Biochemist: An exposed tryptophan, with arginines nearby, marks the site on this ankyrin protein from Tuberaceae.

The target is: MGRIGALKILLERPDIDVNVENQKQESPLQHLLGKGDEATLRALLQDKRVDVNRPSKNGRAPIHEAIRRNRTIILGMLMEDSRINVNSVGHGGWAPLHLAIRMRNDKAFHMALEHPDINVNAQDESGQTPLHFAVRWEVAHMLVALVKRRDVKFDLTNIFGRTAFKYAVESGQVELAQLFPPDAGRV

The starting binder is: MLKEIFKKLFDYMKENMPEEYEWAKKEKDELLESGKVTEEKLKRFAKSIIGLIKEYEEEKEDQ

Here is the predicted structure of the unmutated complex.
Amino acid sequence: MGRIGALKILLERPDIDVNVENQKQESPLQHLLGKGDEATLRALLQDKRVDVNRPSKNGRAPIHEAIRRNRTIILGMLMEDSRINVNSVGHGGWAPLHLAIRMRNDKAFHMALEHPDINVNAQDESGQTPLHFAVRWEVAHMLVALVKRRDVKFDLTNIFGRTAFKYAVESGQVELAQLFPPDAGRV
Amino acid sequence: MLKEIFKKLFDYMKENMPEEYEWAKKEKDELLESGKVTEEKLKRFAKSIIGLIKEYEEEKEDQ
């Protein structure tokens, strides 16, 4: 109550910069996300002046930080917010699905996958899609979820000229290769 | 230049991320052997490895 009450008083001021960074170059949103302070962050998000996509010093958007820190409830708040860019890219050109797969974060993966604006075919700096990531990091259950998507593209190639299927075959990952539909990436 | 960048990245990965080093070295060798390598592809691969290293370093700092 005291922290939220103090925040609401500050937010009544129309001239305040609600995105002002502290000495660690954290916006209030990033600071509360790092602490896992769900109640105060929920109150902050009511203010339309909040930049819900403002990267931290490390260049991470809030949605990426929520995935990396496994802040599942905060991730849900961000994904429900109409201002969110659910396809923000971070280090290595990673979109949220790439990061969730790399971290083996099942909840974040499914929350992202089910978001209506998610790009299931995002390519990172090396042209790798979430399918490539599921193969590279050997996460069979996430690969299964991805191949079931009607909007997944099997023909996208990374900078090495390989589809995710070809990558699985050429790397000797027979079990993962068998999870692909019969004509996926064969063209 | 780009060769020096890869040497620094691979030296770091060999010391700190040996499994990722082996993967990255294999991928770079295959790219070079493909006959389809360009300087742009090598730069993109280097950026990808830099990103992977940054994720690794931040995971360590969070622990």

How do they meet?

Structural biologist: Every structure and outcome here is computed, and none is measured. The binder's second helix lies against the target's Arg136, Phe160 and Tyr167. Its third runs from the target's Ile159 past that tryptophan, Trp94, to Arg60 and Arg68.

Biochemist: The first candidate changes the binder's third helix: arginine in place of Ser48, tyrosine in place of Leu52.

Structural biologist: The modelled interaction gets much weaker. Originally, Ser48 hydrogen-bonds to the target's Ser126, and Leu52 rests against its Trp94 and Trp137. The mutant has no reliable docking arrangement. Crowding is plausible, but neither larger side chain can be blamed individually.

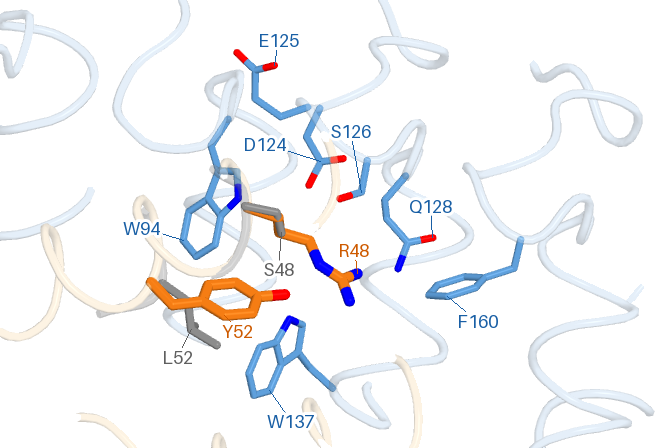
Arginine in place of Ser48 and tyrosine in place of Leu52, with old side chains gray, new ones orange, and target residues, including Ser126, Trp94 and Trp137, blue. Each close-up shows one of several predicted models, with close polar atoms joined by dashes; some don't hold up in repeat predictions, and the text doesn't count them.

Biochemist: What about tyrosine in place of Ala24, on the second helix?

Structural biologist: That strengthens the modelled interaction, giving the best design so far. Alanine makes no lasting contact, and tyrosine only grazes the target's Arg136. The benefit may be indirect: the binder's Trp23 and Glu27 gain contacts with the target's Tyr167, although Glu27 loses its salt bridge to Arg162.

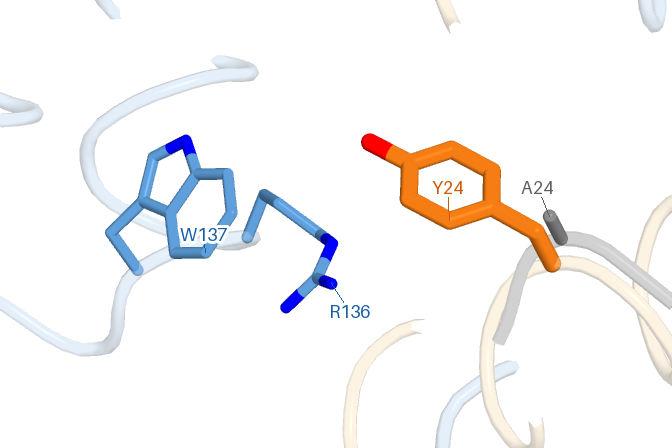
Tyrosine in place of Ala24, with the target's Arg136 and Trp137.

Biochemist: Add aspartate in place of Glu20 and tyrosine in place of Lys28.

Structural biologist: The modelled interaction gets stronger, and both mutations carry forward. Glu20 only skims the target's Arg136 and Trp137, whereas the shorter aspartate forms a salt bridge with Arg136. Neither residue at 28 keeps a target contact. The bridge is a likely explanation, but it isn't tested alone.

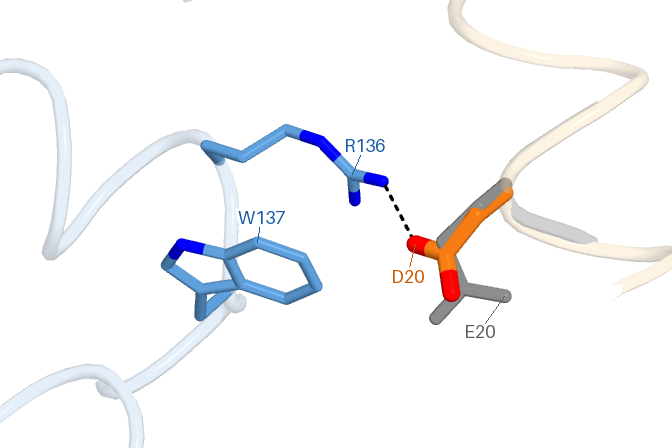
Aspartate in place of Glu20, with the target's Arg136 and Trp137.

Biochemist: And tryptophan in place of Tyr24?

Structural biologist: The modelled interaction weakens. In the best design so far, Tyr24 now lies against the target's Arg136 and hydrogen-bonds to it. Tryptophan hardly reaches that arginine, so perhaps its bulkier ring fits poorly. Tyrosine stays.

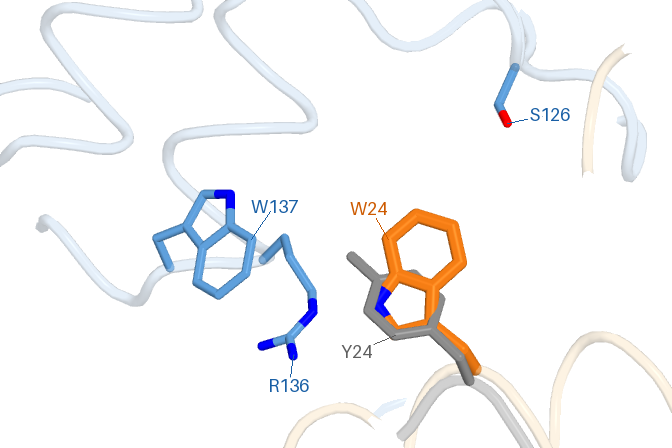
Tryptophan in place of Tyr24, with the target's Arg136 and Trp137.

Biochemist: On the third helix, aspartate in place of Glu58?

Structural biologist: The modelled interaction holds steady, so glutamate remains. It bridges to the target's Arg60 and Arg68, but sits near the like-charged Glu65. Aspartate keeps the Arg60 bridge, merely touches Arg68 and avoids Glu65, so loss and relief may cancel.

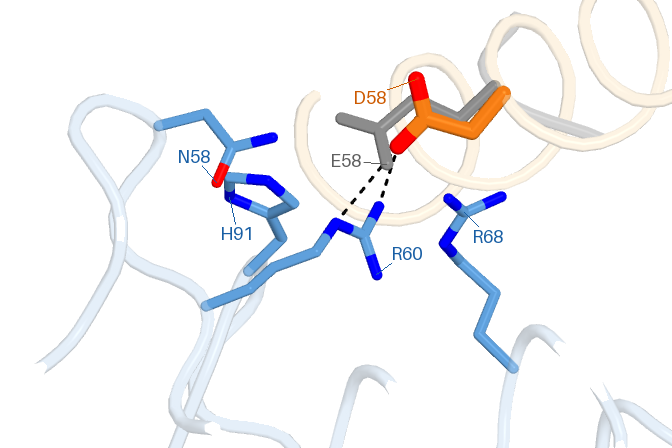
Aspartate in place of Glu58, with the target's Arg60 and Arg68.

Biochemist: How does methionine in place of Lys41 fare?

Structural biologist: It makes no real difference to the modelled interaction and isn't kept. Both side chains just brush the target's Ile159 from the third helix, probably too lightly for the extra hydrophobicity to count.

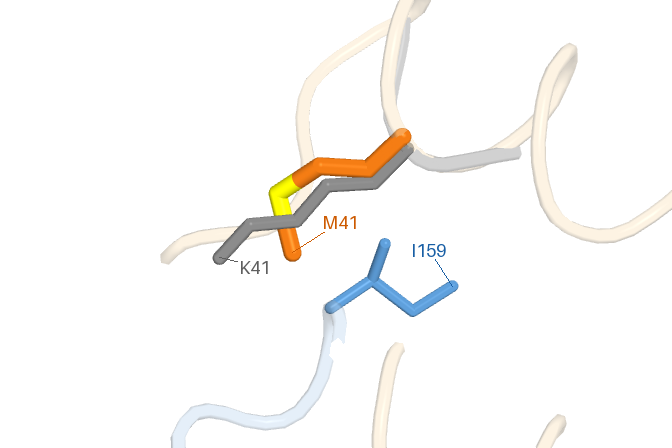
Methionine in place of Lys41, with the target's Ile159.

Biochemist: Glutamine in place of Gly51, midway along that helix?

Structural biologist: A weaker modelled interaction follows, so glycine stays. It sits lightly by the target's His91 and Gly92, while glutamine presses against both and Trp94. However, the binder's Leu52 loses Trp94 and its Lys54 loses His91, suggesting that the new side chain displaces its neighbours.

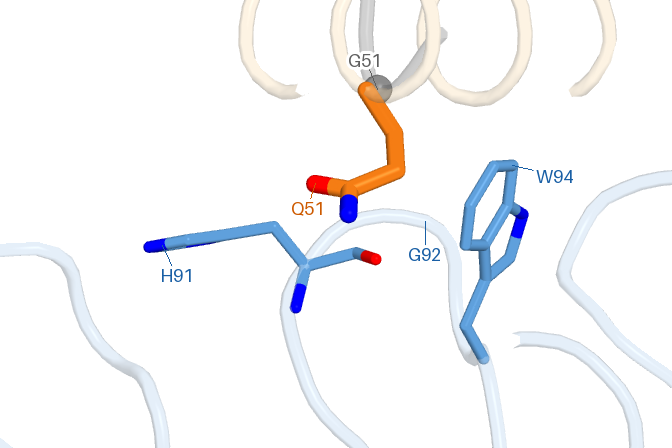
Glutamine in place of Gly51, with the target's His91, Gly92 and Trp94.

Biochemist: Take phenylalanine in place of Tyr24, with leucine in place of Arg44.

Structural biologist: The modelled interaction weakens sharply, and the pair is dropped. Phenylalanine lacks the hydroxyl to hydrogen-bond with the target's Arg136. On the third helix, leucine preserves Arg44's contact with the target's Ile159, but not its hydrogen bond to the Glu125 backbone. Either loss could contribute.

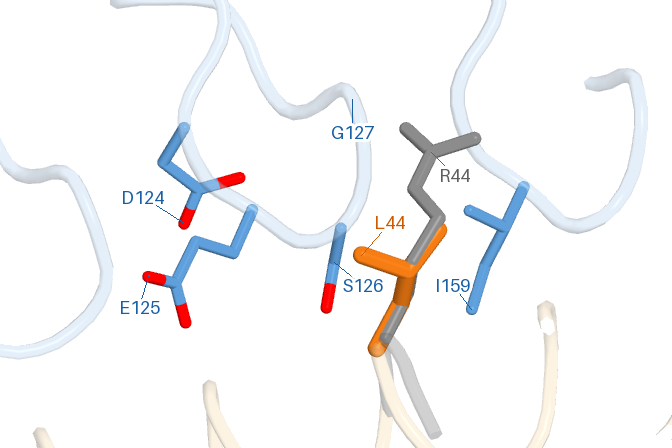
Leucine in place of Arg44, with the target's Glu125 and Ile159.

Biochemist: Suppose we have leucine in place of Tyr24 and aspartate in place of Glu58.

Structural biologist: The modelled interaction is about the same, and neither is adopted. Aspartate again keeps the bridge to the target's Arg60, while leucine has no stable target contact. So Tyr24's hydrogen bond seems dispensable here, and the contacts don't explain why leucine is tolerated when tryptophan isn't.

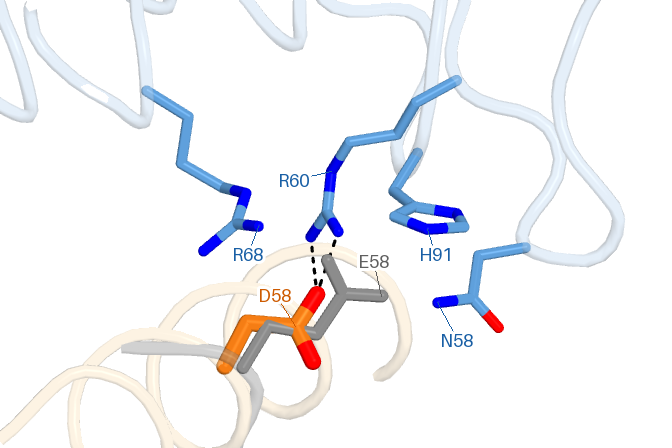
Aspartate in place of Glu58, with the target's Arg60 and Arg68.

Biochemist: What does isoleucine in place of Arg44 do?

Structural biologist: It makes the modelled interaction far weaker, so arginine stays. Isoleucine touches the target's Ser126 and Ile159, but its side chain cannot hydrogen-bond to the Glu125 backbone. The binder's Phe45, Lys47 and Glu27 also lose contacts. Arginine probably anchors this region, which would fit the leucine result too.

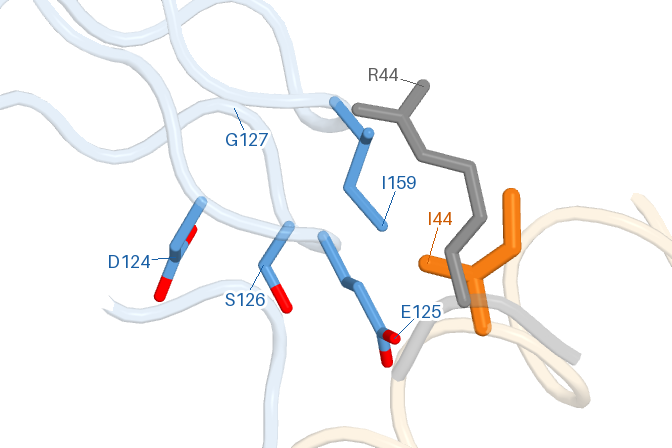
Isoleucine in place of Arg44, with the target's Glu125, Ser126 and Ile159.

Biochemist: Near the binder's C-terminus, leucine in place of Asp62?

Structural biologist: The modelled interaction hardly moves, and aspartate is retained. Its salt bridge with the target's Arg68 gives way to leucine lying along Arg68 and Arg69. Arginine has a nonpolar stem, so that packing may compensate.

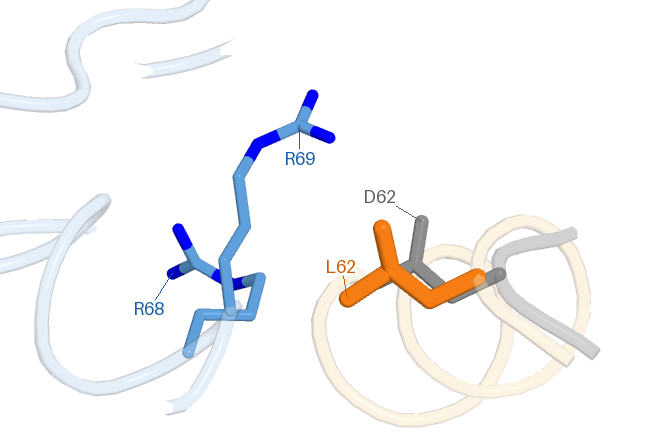
Leucine in place of Asp62, with the target's Arg68 and Arg69.

Biochemist: And glutamate in place of Asp62?

Structural biologist: Again the modelled interaction is essentially unchanged, so aspartate stays. The longer acid preserves the bridge to the target's Arg68 but approaches its negative Glu65, for no apparent net gain.

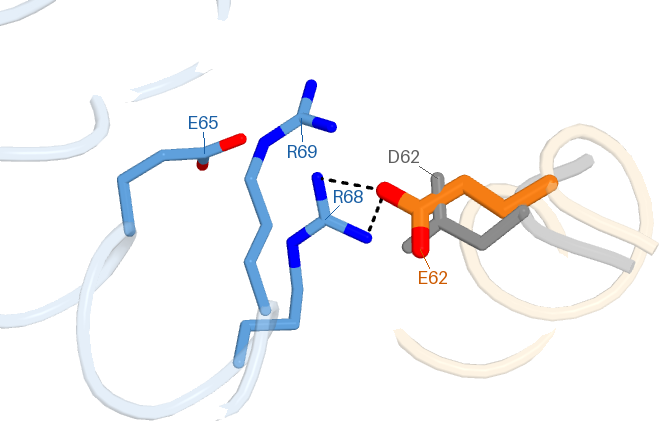
Glutamate in place of Asp62, with the target's Glu65 and Arg68.

Biochemist: Consider alanine in place of Leu31, on the second helix, and aspartate in place of Glu55, on the third.

Structural biologist: Together they weaken the modelled interaction and are set aside. Alanine still touches the target's Phe160, though it has less surface to offer. Aspartate keeps Glu55's bridge to the target's Arg60 but loses Trp94, and the binder's Glu58 loses its Arg68 bridge. Poorer packing may be responsible, at either position.

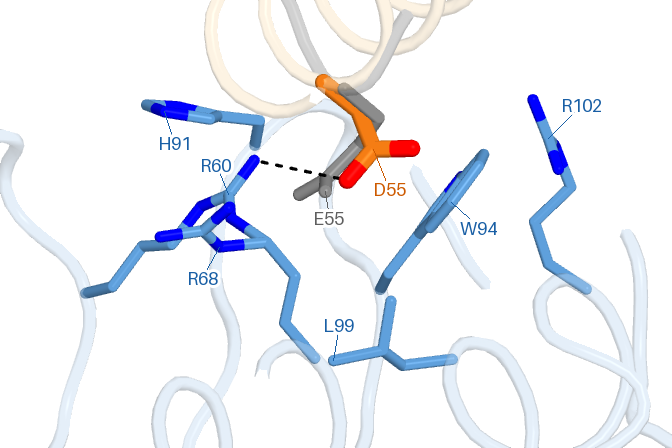
Aspartate in place of Glu55, with the target's Arg60 and Trp94.

Biochemist: Glutamine in place of Glu30, on the second helix?

Structural biologist: The modelled interaction stays level, and glutamate remains. The neutral amide gives up the salt bridge to the target's Arg162, which evidently adds little, perhaps because water competes for those charges.

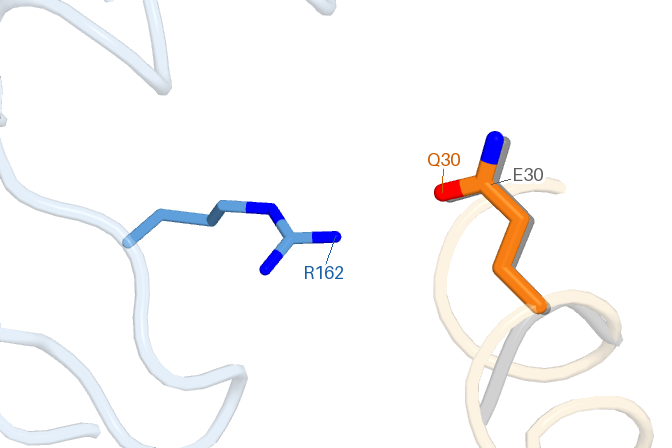
Glutamine in place of Glu30, with the target's Arg162.

Biochemist: What happens with leucine in place of Glu55?

Structural biologist: The modelled interaction grows stronger, making this the best design so far. Glutamate bridges to the target's Arg60 and touches Trp94. Leucine gives up the bridge and nestles among the target's Trp94, Leu99, Met103 and Arg68. Covering that largely nonpolar patch is probably worth more than the charge pair.

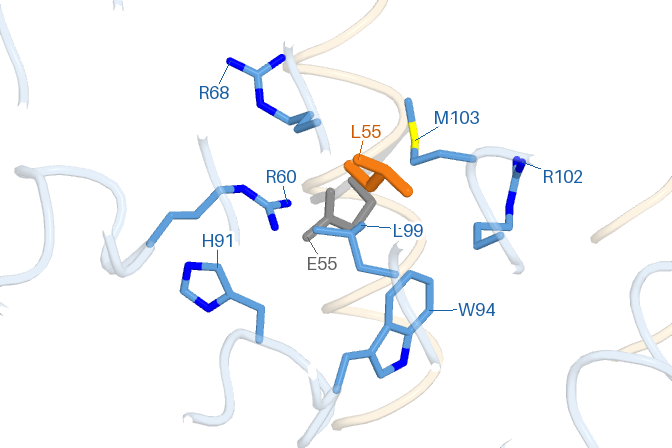
Leucine in place of Glu55, with the target's Arg68, Trp94, Leu99 and Met103.

Biochemist: And leucine in place of Glu27, on the second helix?

Structural biologist: Here the modelled interaction gets weaker, so glutamate stays. It lies against the target's Phe160 and Tyr167 and hydrogen-bonds to the tyrosine. Leucine retains only Phe160, suggesting that this position benefits from a polar tip.

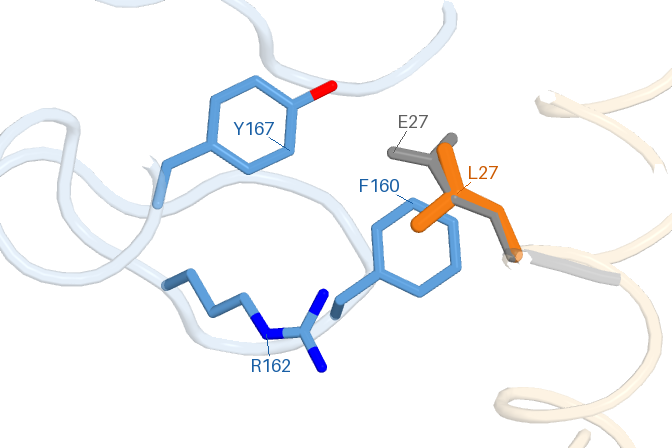
Leucine in place of Glu27, with the target's Phe160 and Tyr167.

Biochemist: How about alanine in place of Glu59 with arginine in place of Asp62?

Structural biologist: The modelled interaction comes out weaker, and neither is kept. Both third-helix acids bridge to the target's Arg68 in the best design so far. Alanine loses contact, and arginine brings positive charge beside the target's Arg68 and Arg69. Repulsion and lost attraction are both plausible, and can't be separated here.

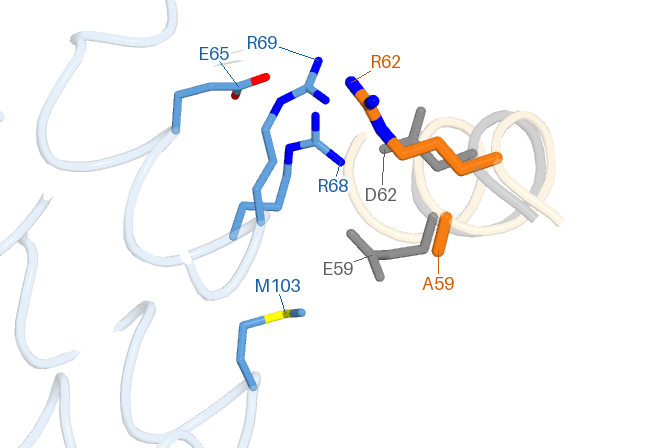
Alanine in place of Glu59 and arginine in place of Asp62, with the target's Arg68 and Arg69.

Biochemist: Which design is best overall?

Structural biologist: The one that adds Asp20, Tyr24, Tyr28 and Leu55 to the starting binder. Its modelled interaction is far stronger than at the start, and the interface is confidently predicted.

Its sequence is: MLKEIFKKLFDYMKENMPEDYEWYKKEYDELLESGKVTEEKLKRFAKSIIGLIKLYEEEKEDQ

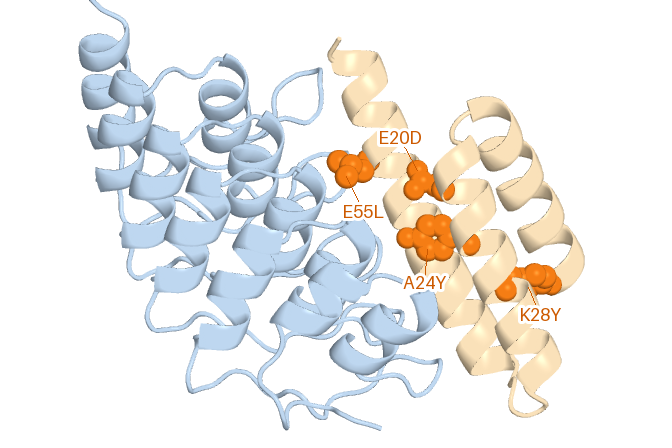
The final complex, with the target pale blue, the binder pale orange and side chains that differ from the start as orange spheres.

Biochemist: So what does this target want from a binder?

Structural biologist: The predictions favor arginine at binder position 44, reaching the target's Glu125 backbone, and leucine at 55, covering the patch around its Trp94. Between them, they favor keeping Ser48, Gly51 and Leu52. On the second helix, Glu27 suits the target's Tyr167, and tyrosine at 24 improves on alanine, perhaps indirectly. The binder's Trp23, Leu31 and Phe45 pack around the target's Tyr167 and Phe160, though none is varied alone.

Acids at binder positions 20, 58 and 59 complement the target's arginines, while the charges at 30 and 62 are individually dispensable. The predictions argue against aliphatic replacements at 27 or 44, tryptophan at 24, extra bulk around 48 to 52, and trading the C-terminal acids for positive charge beside the target's Arg68.